The target was a DUF47 family protein from a Hadesarchaea archaeon.

Target sequence: MRMWKSKEKETLRLLGLHSEAMVAVVRKFEELLQALSSFEWEKACCLGREVTLLESQADERLEKFNRALARGAFLPAYRGDLARLGSQLDNVADVTEEVSRTILSRERTWRMVKRMGRKMERLREGMMKMGELATRCAEALSSSVQTLLSNMDLAEAQAKEVGRKEHESDLIEQGLIVYLYEKEKGLDPLTVIQLDQIIHGIGDISDQAEEASHLLLILIYGFRI

Starting minibinder sequence: ERMSSEERRRRREKLIRVYDRMMRRLVALLSGSSDEDAEDLEDAEDDDDDDEEDEEEIERYLSQFRSARSLRRLMNRIRKFLQ

Computed backbone of the complex, before any changes:
Amino acid sequence: MRMWKSKEKETLRLLGLHSEAMVAVVRKFEELLQALSSFEWEKACCLGREVTLLESQADERLEKFNRALARGAFLPAYRGDLARLGSQLDNVADVTEEVSRTILSRERTWRMVKRMGRKMERLREGMMKMGELATRCAEALSSSVQTLLSNMDLAEAQAKEVGRKEHESDLIEQGLIVYLYEKEKGLDPLTVIQLDQIIHGIGDISDQAEEASHLLLILIYGFRI
Amino acid sequence: ERMSSEERRRRREKLIRVYDRMMRRLVALLSGSSDEDAEDLEDAEDDDDDDEEDEEEIERYLSQFRSARSLRRLMNRIRKFLQ
């Protein structure tokens, strides 16, 4: 069992708070996808503004973590990796806010999806599942960060769970892209292009969470001695 | 099935037109210039009114791209399906 110094505990606590803010952004985005699935455009717009606000709050928490790290918490050898982990957690929130803006940039896309009805059910259901998996990735990642102080074995298992959820999301993504370009035939090209952008954007959330989990695993392995 | 082949070709042609407009936008972003002159628009054949509305909407959609990097990523994905 590793004995943590006072500055190390506080710095990891601040990273945990940042990771919780990141999860809040991803969860709000999942709510936005739920509103879209019900074709509630005005509600989706409201949720999008909340995503943006929560992303700003995540930025503020990252700044507090970075200041604690700069004040000399941890040996210099760990500070670079911890700074990269903090930035990568923030990237999860950043790409989530970006795909939220992409969705809301063109209402006509969702009017076309609604008009197509049952033909678009697979796409809507796949996007919803990818959003759920993105939330599971963010939650597992945050749980791993917060568990570091008390149980590094559990933290490692939680970090590895991120990759399993990301893989599941990637399989769904591949199927939706094949459908969009090779089987679907009723959509105008801008709608196809924006749906491509949205599907990949949702997948990026899980991808960024997995990248963060890899950095976290490196740190866990280094702390274990 | 036979209609499917002609529909696939027509869809590909429309995507190529959008891709060409994306290239113009990418060049503008890389050079840092503002939008081109509106008077530079080529005349499109008027065999379909949807083409005129599509061009205007394409330009509006592409104006949202502020980064060459994000636009280039999208273009790379679309190019794979145009080959």
């Amino acid at each position: 069992m590793r004995m943590w110094k006072s500055k190390e505990k506080e710095t990891l606590r601040l990273l945990g708070l940042h990771s919780e803010a990141m999860v809040a952004v991803v969860r709000k985005f999942e709510e936005l996808l739920q509103a879209l699935s019900s074709f509630e455009w005005e509600k989706a717009c409201c949720l999008g503004r909340e995503v943006t606000l929560l992303e700003s709050q995540a930025d503020e928490r990252l700044e507090k973590f970075n200041r604690a790290l700069a004040r000399g918490a941890f040996l210099p050898a760990y500070r670079g990796d911890l700074a990269r982990l903090g930035s990568q957690l923030d990237n999860v929130a950043d790409v989530t806010e970006e795909v939220s803006r992409t969705i809301l940039s063109r209402e006509r896309t969702w009017r076309m999806v609604k008009r197509m009805g049952r033909k678009m059910e697979r796409l809507r259901e796949g996007m919803m599942k990818m959003g759920e998996l993105a939330t599971r990735c963010a939650e597992a990642l945050s749980s791993s960060v917060q568990t570091l102080l008390s149980n590094m074995d559990l933290a490692e298992a939680q970090a590895k769970e991120v990759g399993r959820k990301e893989h599941e999301s990637d399989l769904i993504e591949q199927g939706l892209i094949v459908y969009l370009y090779e089987k679907e035939k009723g959509l105008d090209p801008l709608t196809v292009i924006q749906l491509d952008q949205i599907i990949h954007g949702i997948g990026d959330i899980s991808d960024q969470a997995e990248e963060a989990s890899h950095l976290l695993l490196i740190l866990i392995y280094g702390f274990r001695i | 099935e036979r209609m499917s082949s002609e529909e696939r070709r027509r869809r590909r042609e429309k995507l190529i037109r959008v891709y060409d407009r994306m290239m113009r936008r990418l060049v503008a972003l890389l050079s840092g210039s503002s939008d081109e002159d509106a008077e530079d628009l080529e005349d499109a054949e008027d065999d379909d009114d949807d083409d005129e509305e599509d061009e205007e909407e394409i330009e509006r959609y592409l104006s949202q791209f502020r980064s060459a990097r994000s636009l280039r990523r999208l273009m790379n994905r679309i190019r794979k399906f145009l080959q």

All structures and changes in binding described here were computed, and none was measured.

## Mutant 1: positions 57, 64 and 81

The edits p.Glu57Lys/p.Gln64Ala/p.Phe81Leu reversed a charge and trimmed an amide in the binder's helix 3, and removed a ring from helix 4. The starting design, serving as the current lead, had no reliable placement on the target, so the old residues had no known partners. Under these edits, predicted affinity went down. The mutant could not be placed either, leaving no contacts to explain the loss.

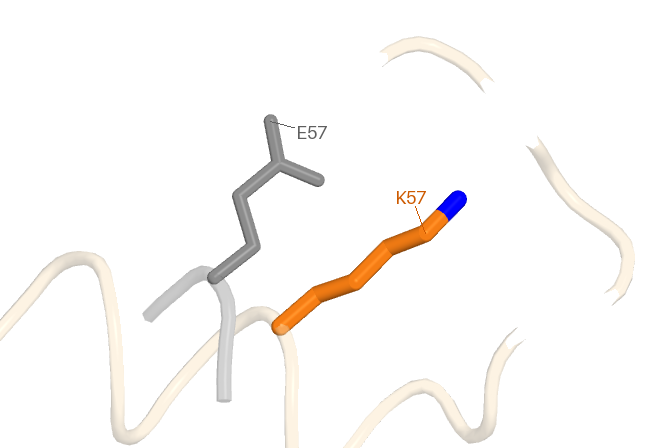
The p.Glu57Lys site, old binder laid onto the new pose, with the old side chain gray and the new one orange; target residues, blue in these close-ups, are too distant to appear. The close-ups each come from a single predicted structure, whose polar contacts are dashed; some don't hold up in repeat predictions, and the text doesn't count them.

## Mutant 2: positions 4 and 74

The pair p.Ser4Gln/p.Leu74Gln put amides in the binder's opening loop and helix 4, replacing residues with no assignable contacts. In this mutant, predicted recognition of the target was poorer than in the current lead. Its binding mode remained uncertain, and neither edit could be singled out.

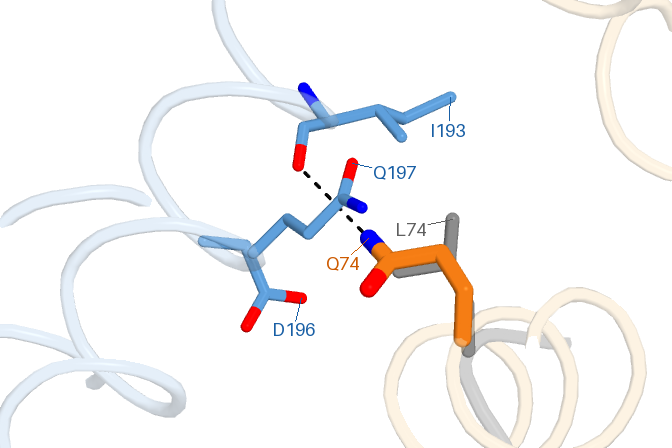
The p.Leu74Gln site with the target's Ile193, Asp196 and Gln197.

## Mutant 3: position 65

The edit p.Phe65Tyr added a hydroxyl to a ring in the loop after the binder's helix 3, again with no known partner. The computed verdict was reduced binding. No dependable complex emerged to suggest why, and the starting design was kept.

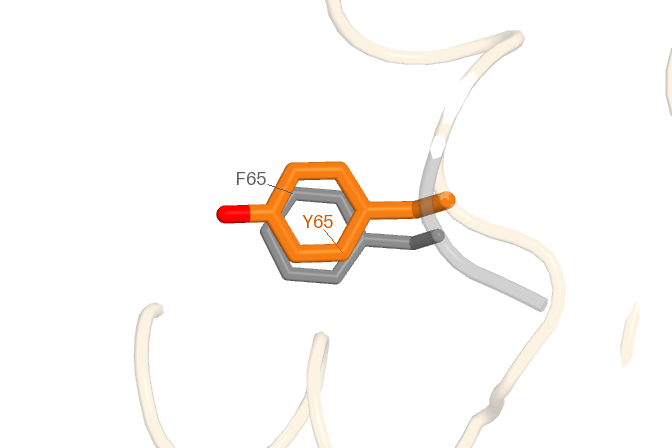
The p.Phe65Tyr site, old binder laid onto the new pose, with no target residue near enough to draw.

## Mutant 4: positions 11 and 74

In p.Arg11Trp/p.Leu74Gln, a large aromatic replaced a positive charge in the binder's helix 1, and glutamine returned to helix 4. Neither old residue had defined contacts. Given these edits, the mutant was expected to surpass the current lead in binding, and it took over that role.

A credible interface now appeared. Trp11 hydrogen-bonded to the backbone of the target's Leu187 and lay against Asp188, Pro189 and Val192. Gln74 hydrogen-bonded to the backbone of the target's Ile193 and rested on Gln197. Tryptophan suits such a loop because it combines a broad nonpolar face with a hydrogen-bond donor. Gln74 had brought no gain alongside Gln4, which pointed toward Trp11, though the two new residues may have cooperated.

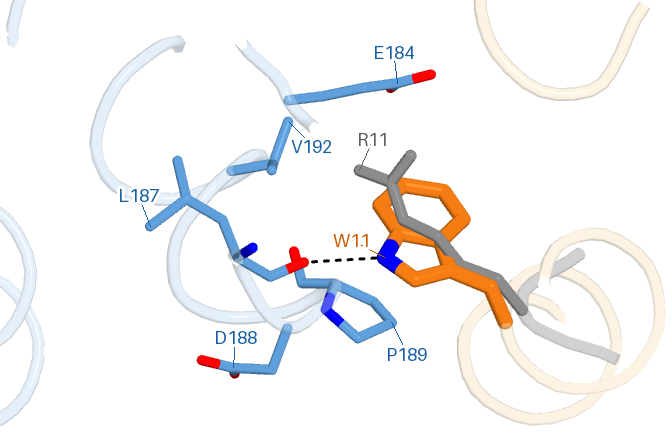
The p.Arg11Trp site, old binder laid onto the new pose, with the target's Glu184, Leu187, Asp188, Pro189 and Val192.

## Mutant 5: position 60

The edit p.Arg60Tyr replaced a helix 3 residue that only grazed the target's Ser105. According to the prediction, the mutant bound worse than the current lead. It no longer docked convincingly. So faint a contact hardly explained this, although a rigid ring may have been harder to accommodate than a flexible chain.

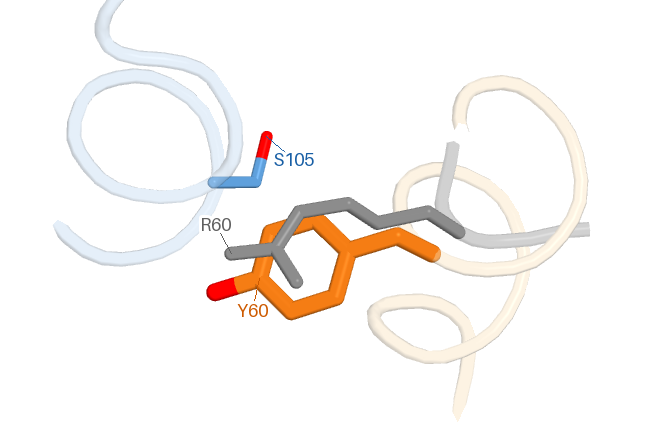
The p.Arg60Tyr site with the target's Ser105.

## Mutant 6: position 11

With p.Trp11Leu, an aliphatic side chain replaced the indole that bonded to the backbone of the target's Leu187 and covered Asp188, Pro189 and Val192. Under this edit, predicted affinity fell sharply. The complex lost its defined arrangement. This single change showed the lead's dependence on Trp11: leucine is hydrophobic too, but probably lacked the necessary breadth, and its side chain cannot donate a hydrogen bond.

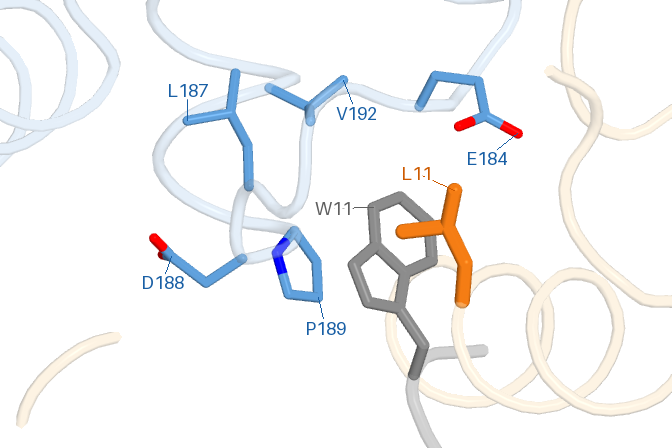
The p.Trp11Leu site with the target's Glu184, Leu187, Asp188, Pro189 and Val192.

## Mutant 7: positions 7, 64 and 77

The edits p.Glu7Arg/p.Gln64Leu/p.Arg77Ile altered three binder helices. Glu7 had formed a salt bridge with the target's Lys185, Gln64 had hydrogen-bonded to Thr102 and Gln197, and Arg77 had leaned on His200. In this mutant, predicted recognition was far poorer than in the current lead. No trustworthy placement remained. Charge repulsion at Lys185 and lost hydrogen bonds were plausible causes, but the three effects could not be separated.

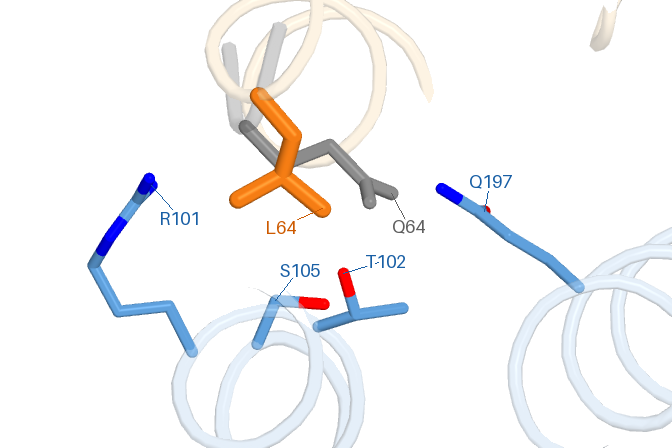
The p.Gln64Leu site with the target's Arg101, Thr102, Ser105 and Gln197.

## Mutant 8: positions 2, 57 and 77

Next came p.Arg2Leu/p.Glu57Lys/p.Arg77Asn. The binder's Arg2 had brushed the target's Lys185, and Arg77 had met His200. Glu57 had formed salt bridges with the target's Arg106 and Arg108 and touched Leu190, while lying near the like-charged Asp188. The computed verdict was greatly reduced binding. The mutant's position on the target became uncertain. A lysine facing two arginines was an obvious suspect, though the other edits may have contributed.

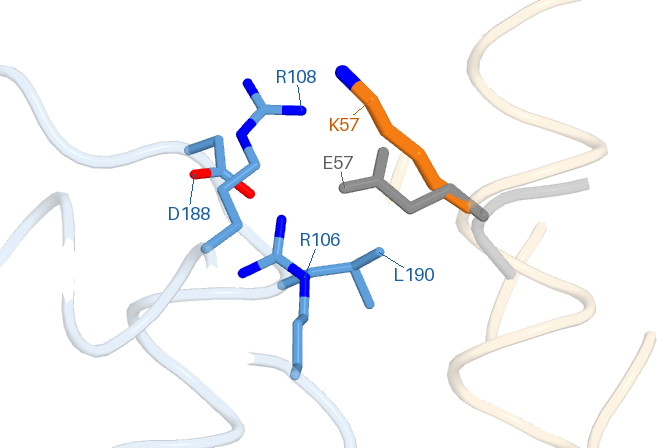
The p.Glu57Lys site, mutant laid onto the earlier design's pose, with the target's Arg106, Arg108, Asp188 and Leu190.

## Mutant 9: position 77

The edit p.Arg77Ala cut the helix 4 side chain resting on the target's His200 back to a methyl group. Given this edit, the mutant was expected to fall short of the current lead in binding. It lacked a reliable docking mode. Arginine's reach or charge apparently mattered, consistent with the losses in the mutants carrying isoleucine or asparagine here.

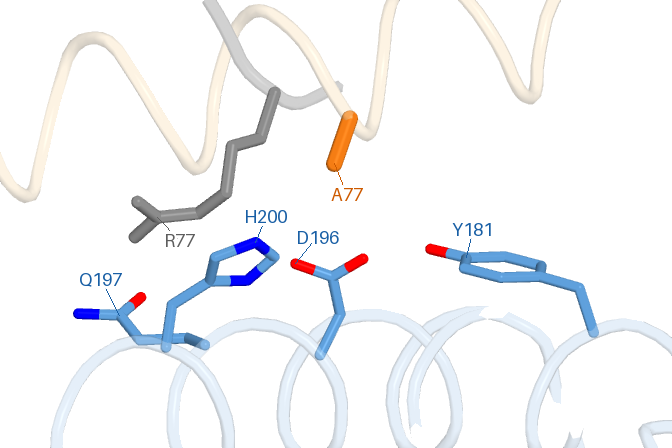
The p.Arg77Ala site with the target's Tyr181, Asp196, Gln197 and His200.

## Mutant 10: position 57

The edit p.Glu57Asp shortened the helix 3 acid that paired with the target's Arg106 and Arg108, touched Leu190 and sat near Asp188. According to the prediction, this mutant bound better, and it became the current lead.

Asp57 kept all those interactions and also packed against the target's Arg106. The shorter, less flexible acid may have fitted the arginine pair more snugly. Elsewhere, the binder's Trp11 and Phe65 lost contact with the target's Asp188 and Gln197, respectively.

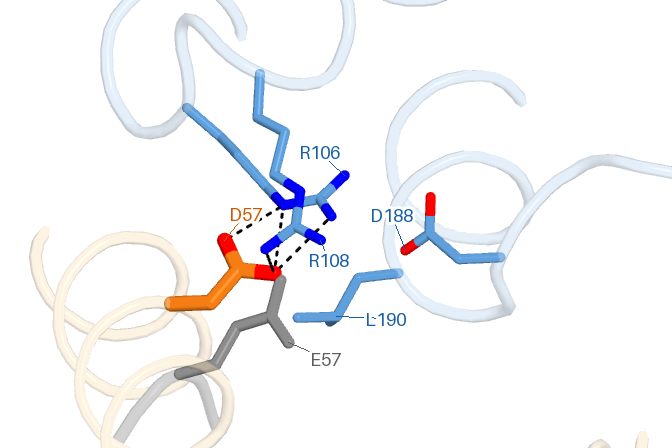
The p.Glu57Asp site with the target's Arg106, Arg108, Asp188 and Leu190.

## Mutant 11: position 81

In p.Phe81Ile, a branched side chain replaced the helix 4 ring lying against the target's Tyr181 and Ile193. Under this edit, predicted affinity went up, and the mutant was carried forward.

Ile81 touched only Tyr181, while the binder's Trp11 regained the target's Asp188. The contacts did not clearly explain the gain, though less bulk may have let the helices settle better. Leucine had been tried here only alongside other edits, so it offered no fair comparison.

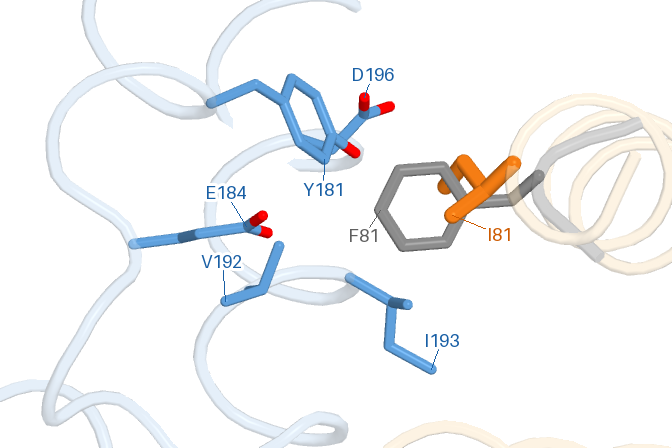
The p.Phe81Ile site with the target's Tyr181, Glu184, Val192, Ile193 and Asp196.

## Mutant 12: positions 14, 60 and 73

The edits p.Lys14Gln/p.Arg60Ala/p.Arg73Lys changed three basic binder residues. Lys14, in helix 1, had rested on the target's Pro189, Arg60 had skimmed Ser105, and Arg73, in helix 4, had paired with Glu98. In this mutant, predicted recognition was improved over the current lead, and all three edits were retained.

Gln14 and Ala60 kept their predecessors' contacts, whereas Lys73 formed a salt bridge with the target's Asp204 instead. Trp11 again slipped off the target's Asp188. Either the new pairing or less positive charge near an arginine-rich surface could have helped, but no edit was tested alone.

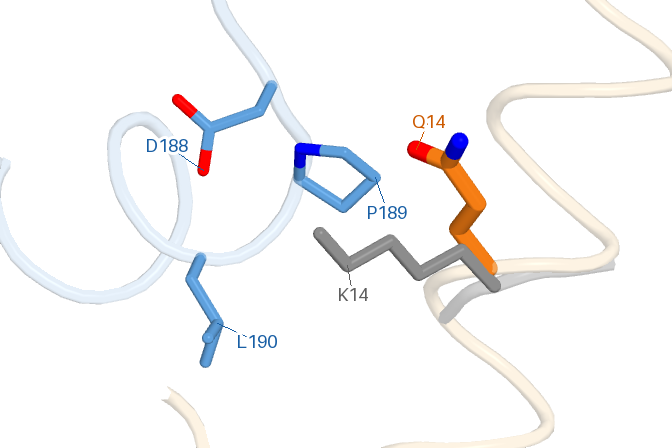
The p.Lys14Gln site with the target's Asp188, Pro189 and Leu190.

## Mutant 13: position 64

The edit p.Gln64Met removed the helix 3 amide that hydrogen-bonded to the target's Thr102 and Gln197. Gln64 had also packed on Thr102 and made a backbone hydrogen bond with Arg101. The computed verdict was much weaker binding.

Met64 kept the backbone bond and lay against the target's Thr102 and Ser105, but both other hydrogen bonds vanished. The binder's Phe65 regained the target's Gln197, and Arg77, by now resting on Asp196, shifted to His200. Nonpolar packing apparently could not replace the amide, in keeping with the mutants carrying alanine or leucine here.

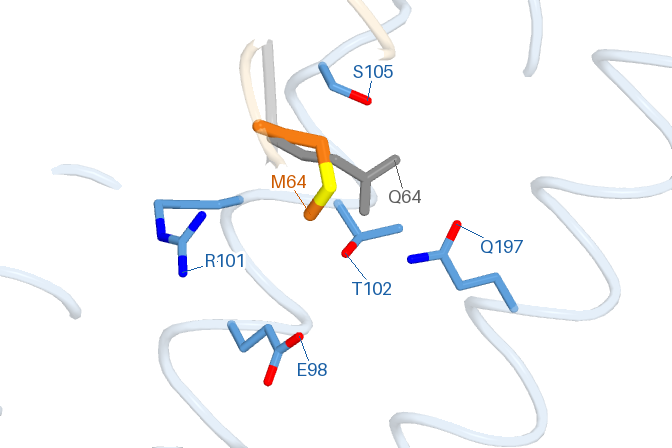
The p.Gln64Met site with the target's Glu98, Arg101, Thr102, Ser105 and Gln197.

## Mutant 14: position 66

The edit p.Arg66Pro replaced a binder loop residue that lay against the target's Arg101 despite their shared charge. Given this edit, the mutant was expected to fall far short of the current lead in binding.

Pro66 still touched Arg101, now without the repulsion, and Trp11 recovered the target's Asp188, so the contacts did not explain the loss. Proline's constrained backbone may have distorted the loop between the binder's helices 3 and 4.

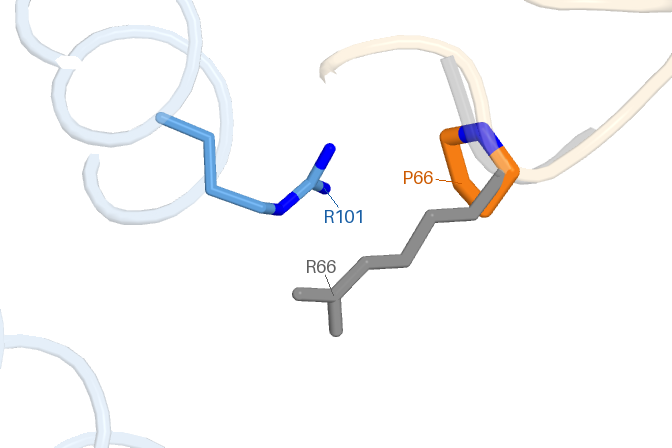
The p.Arg66Pro site with the target's Arg101.

## Mutant 15: positions 61, 64 and 66

The edits p.Tyr61Glu/p.Gln64Lys/p.Arg66Phe spanned the binder's helix 3 and the following loop. Tyr61 had packed against the target's Leu190, Ile193 and Gln194 and hydrogen-bonded to Gln197. Gln64 had bonded to Arg101, Thr102 and Gln197, and Arg66 had lain against Arg101. According to the prediction, the mutant bound far worse than the current lead.

No credible complex remained. An acid on a largely nonpolar patch and a lysine near the target's Arg101 both looked unfavorable, although no single edit could be blamed.

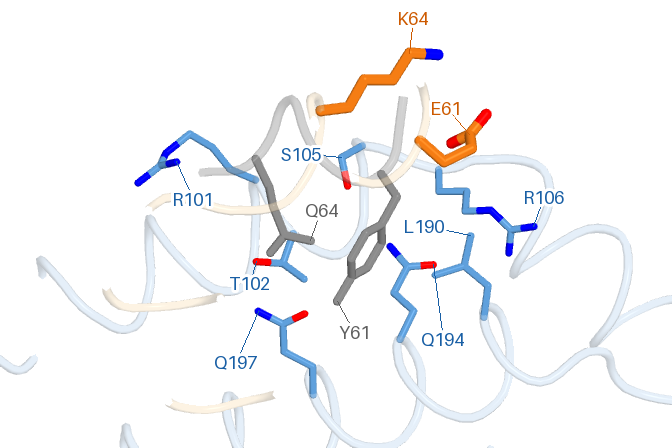
The p.Tyr61Glu and p.Gln64Lys sites with the target's Arg101, Thr102, Ser105, Arg106, Leu190, Gln194 and Gln197.

## Mutant 16: position 70

The edit p.Ser70Lys lengthened a helix 4 residue that scarcely reached the target's Glu98. Under this edit, predicted affinity went down.

Lys70 packed on the target's Glu98 and hydrogen-bonded to its backbone and to Thr102. However, it brought positive charge close to Arg101, and the binder's Arg77 lost its packing against the target's Asp196. These costs probably outweighed the added bonds.

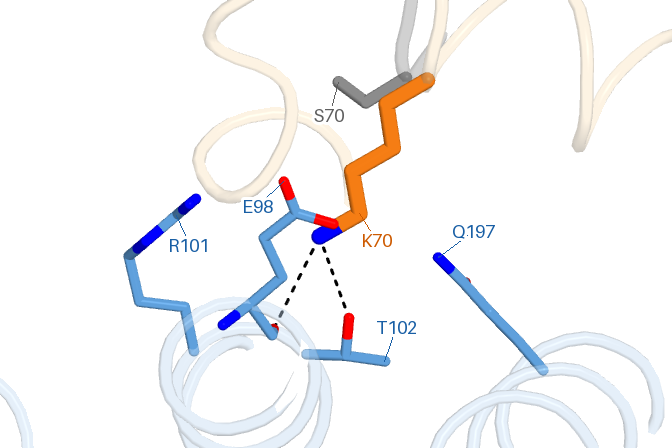
The p.Ser70Lys site with the target's Glu98, Arg101, Thr102 and Gln197.

## Mutant 17: position 78

The edit p.Ile78Val took one carbon from a helix 4 side chain touching the target's Ile193. In this mutant, predicted recognition was about equal to that of the current lead, which was kept. Val78 preserved the contact, and the binder's Arg2 gained a backbone hydrogen bond with the target's Lys185. Either branched side chain seemed adequate.

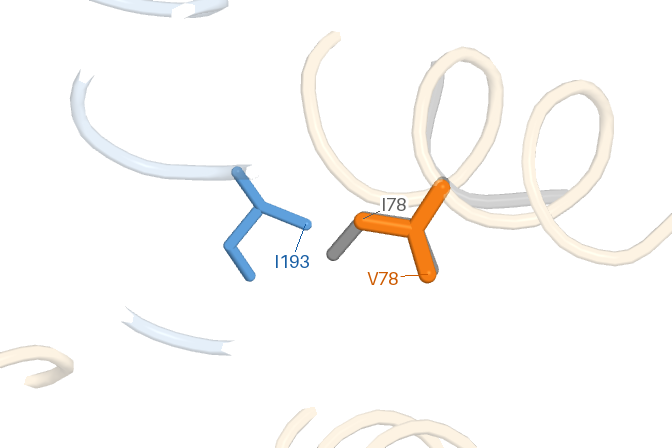
The p.Ile78Val site with the target's Ile193.

## The resulting design

Mutant 12 was the best overall, carrying p.Arg11Trp/p.Lys14Gln/p.Glu57Asp/p.Arg60Ala/p.Arg73Lys/p.Leu74Gln/p.Phe81Ile. It had a confidently modelled interface and was predicted to bind far better than the starting design.

Final sequence: ERMSSEERRRWREQLIRVYDRMMRRLVALLSGSSDEDAEDLEDAEDDDDDDEEDEEDIEAYLSQFRSARSLRKQMNRIRKILQ

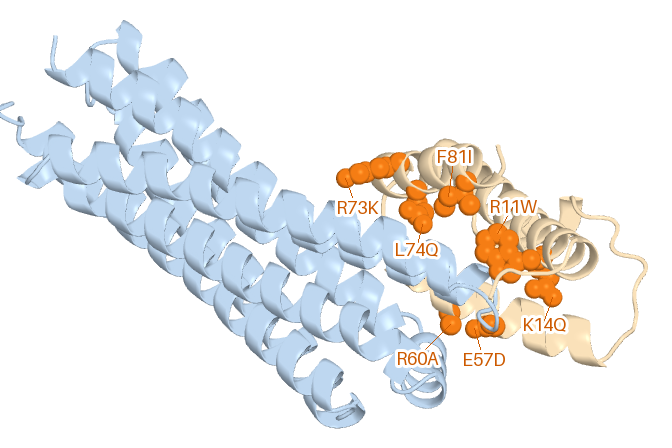
The whole final complex, with the target pale blue, the binder pale orange and side chains that differ from the start as orange spheres.

## What the predictions favored

The predictions favored three well-supported features in the binder: tryptophan at 11 against the target's Leu187–Val192 stretch, an amide at 64 bonding to Thr102 and Gln197, and an acid at 57, preferably aspartate, facing Arg106 and Arg108.

In the model, the target's nonpolar Pro189, Leu190 and Ile193 were covered by the binder's Leu15, Val18, Tyr61 and Ile78, with valine also acceptable at 78. Isoleucine was preferred to phenylalanine at 81, beside the target's Tyr181, and Gln74 bonded to the backbone of Ile193. Around this core, the binder's Glu1 and Glu7 paired with the target's Lys185, Arg69 with Glu98, Lys73 with Asp204, and Arg77 with Asp196. Of these charged positions, only 77 was tested alone.

The predictions disfavored leucine at binder position 11, nonpolar replacements at 64, alanine at 77, tyrosine at 60 and proline at 66. They also argued against adding positive charge near the target's arginines, as at 70 and probably 57, even where it brought extra contacts.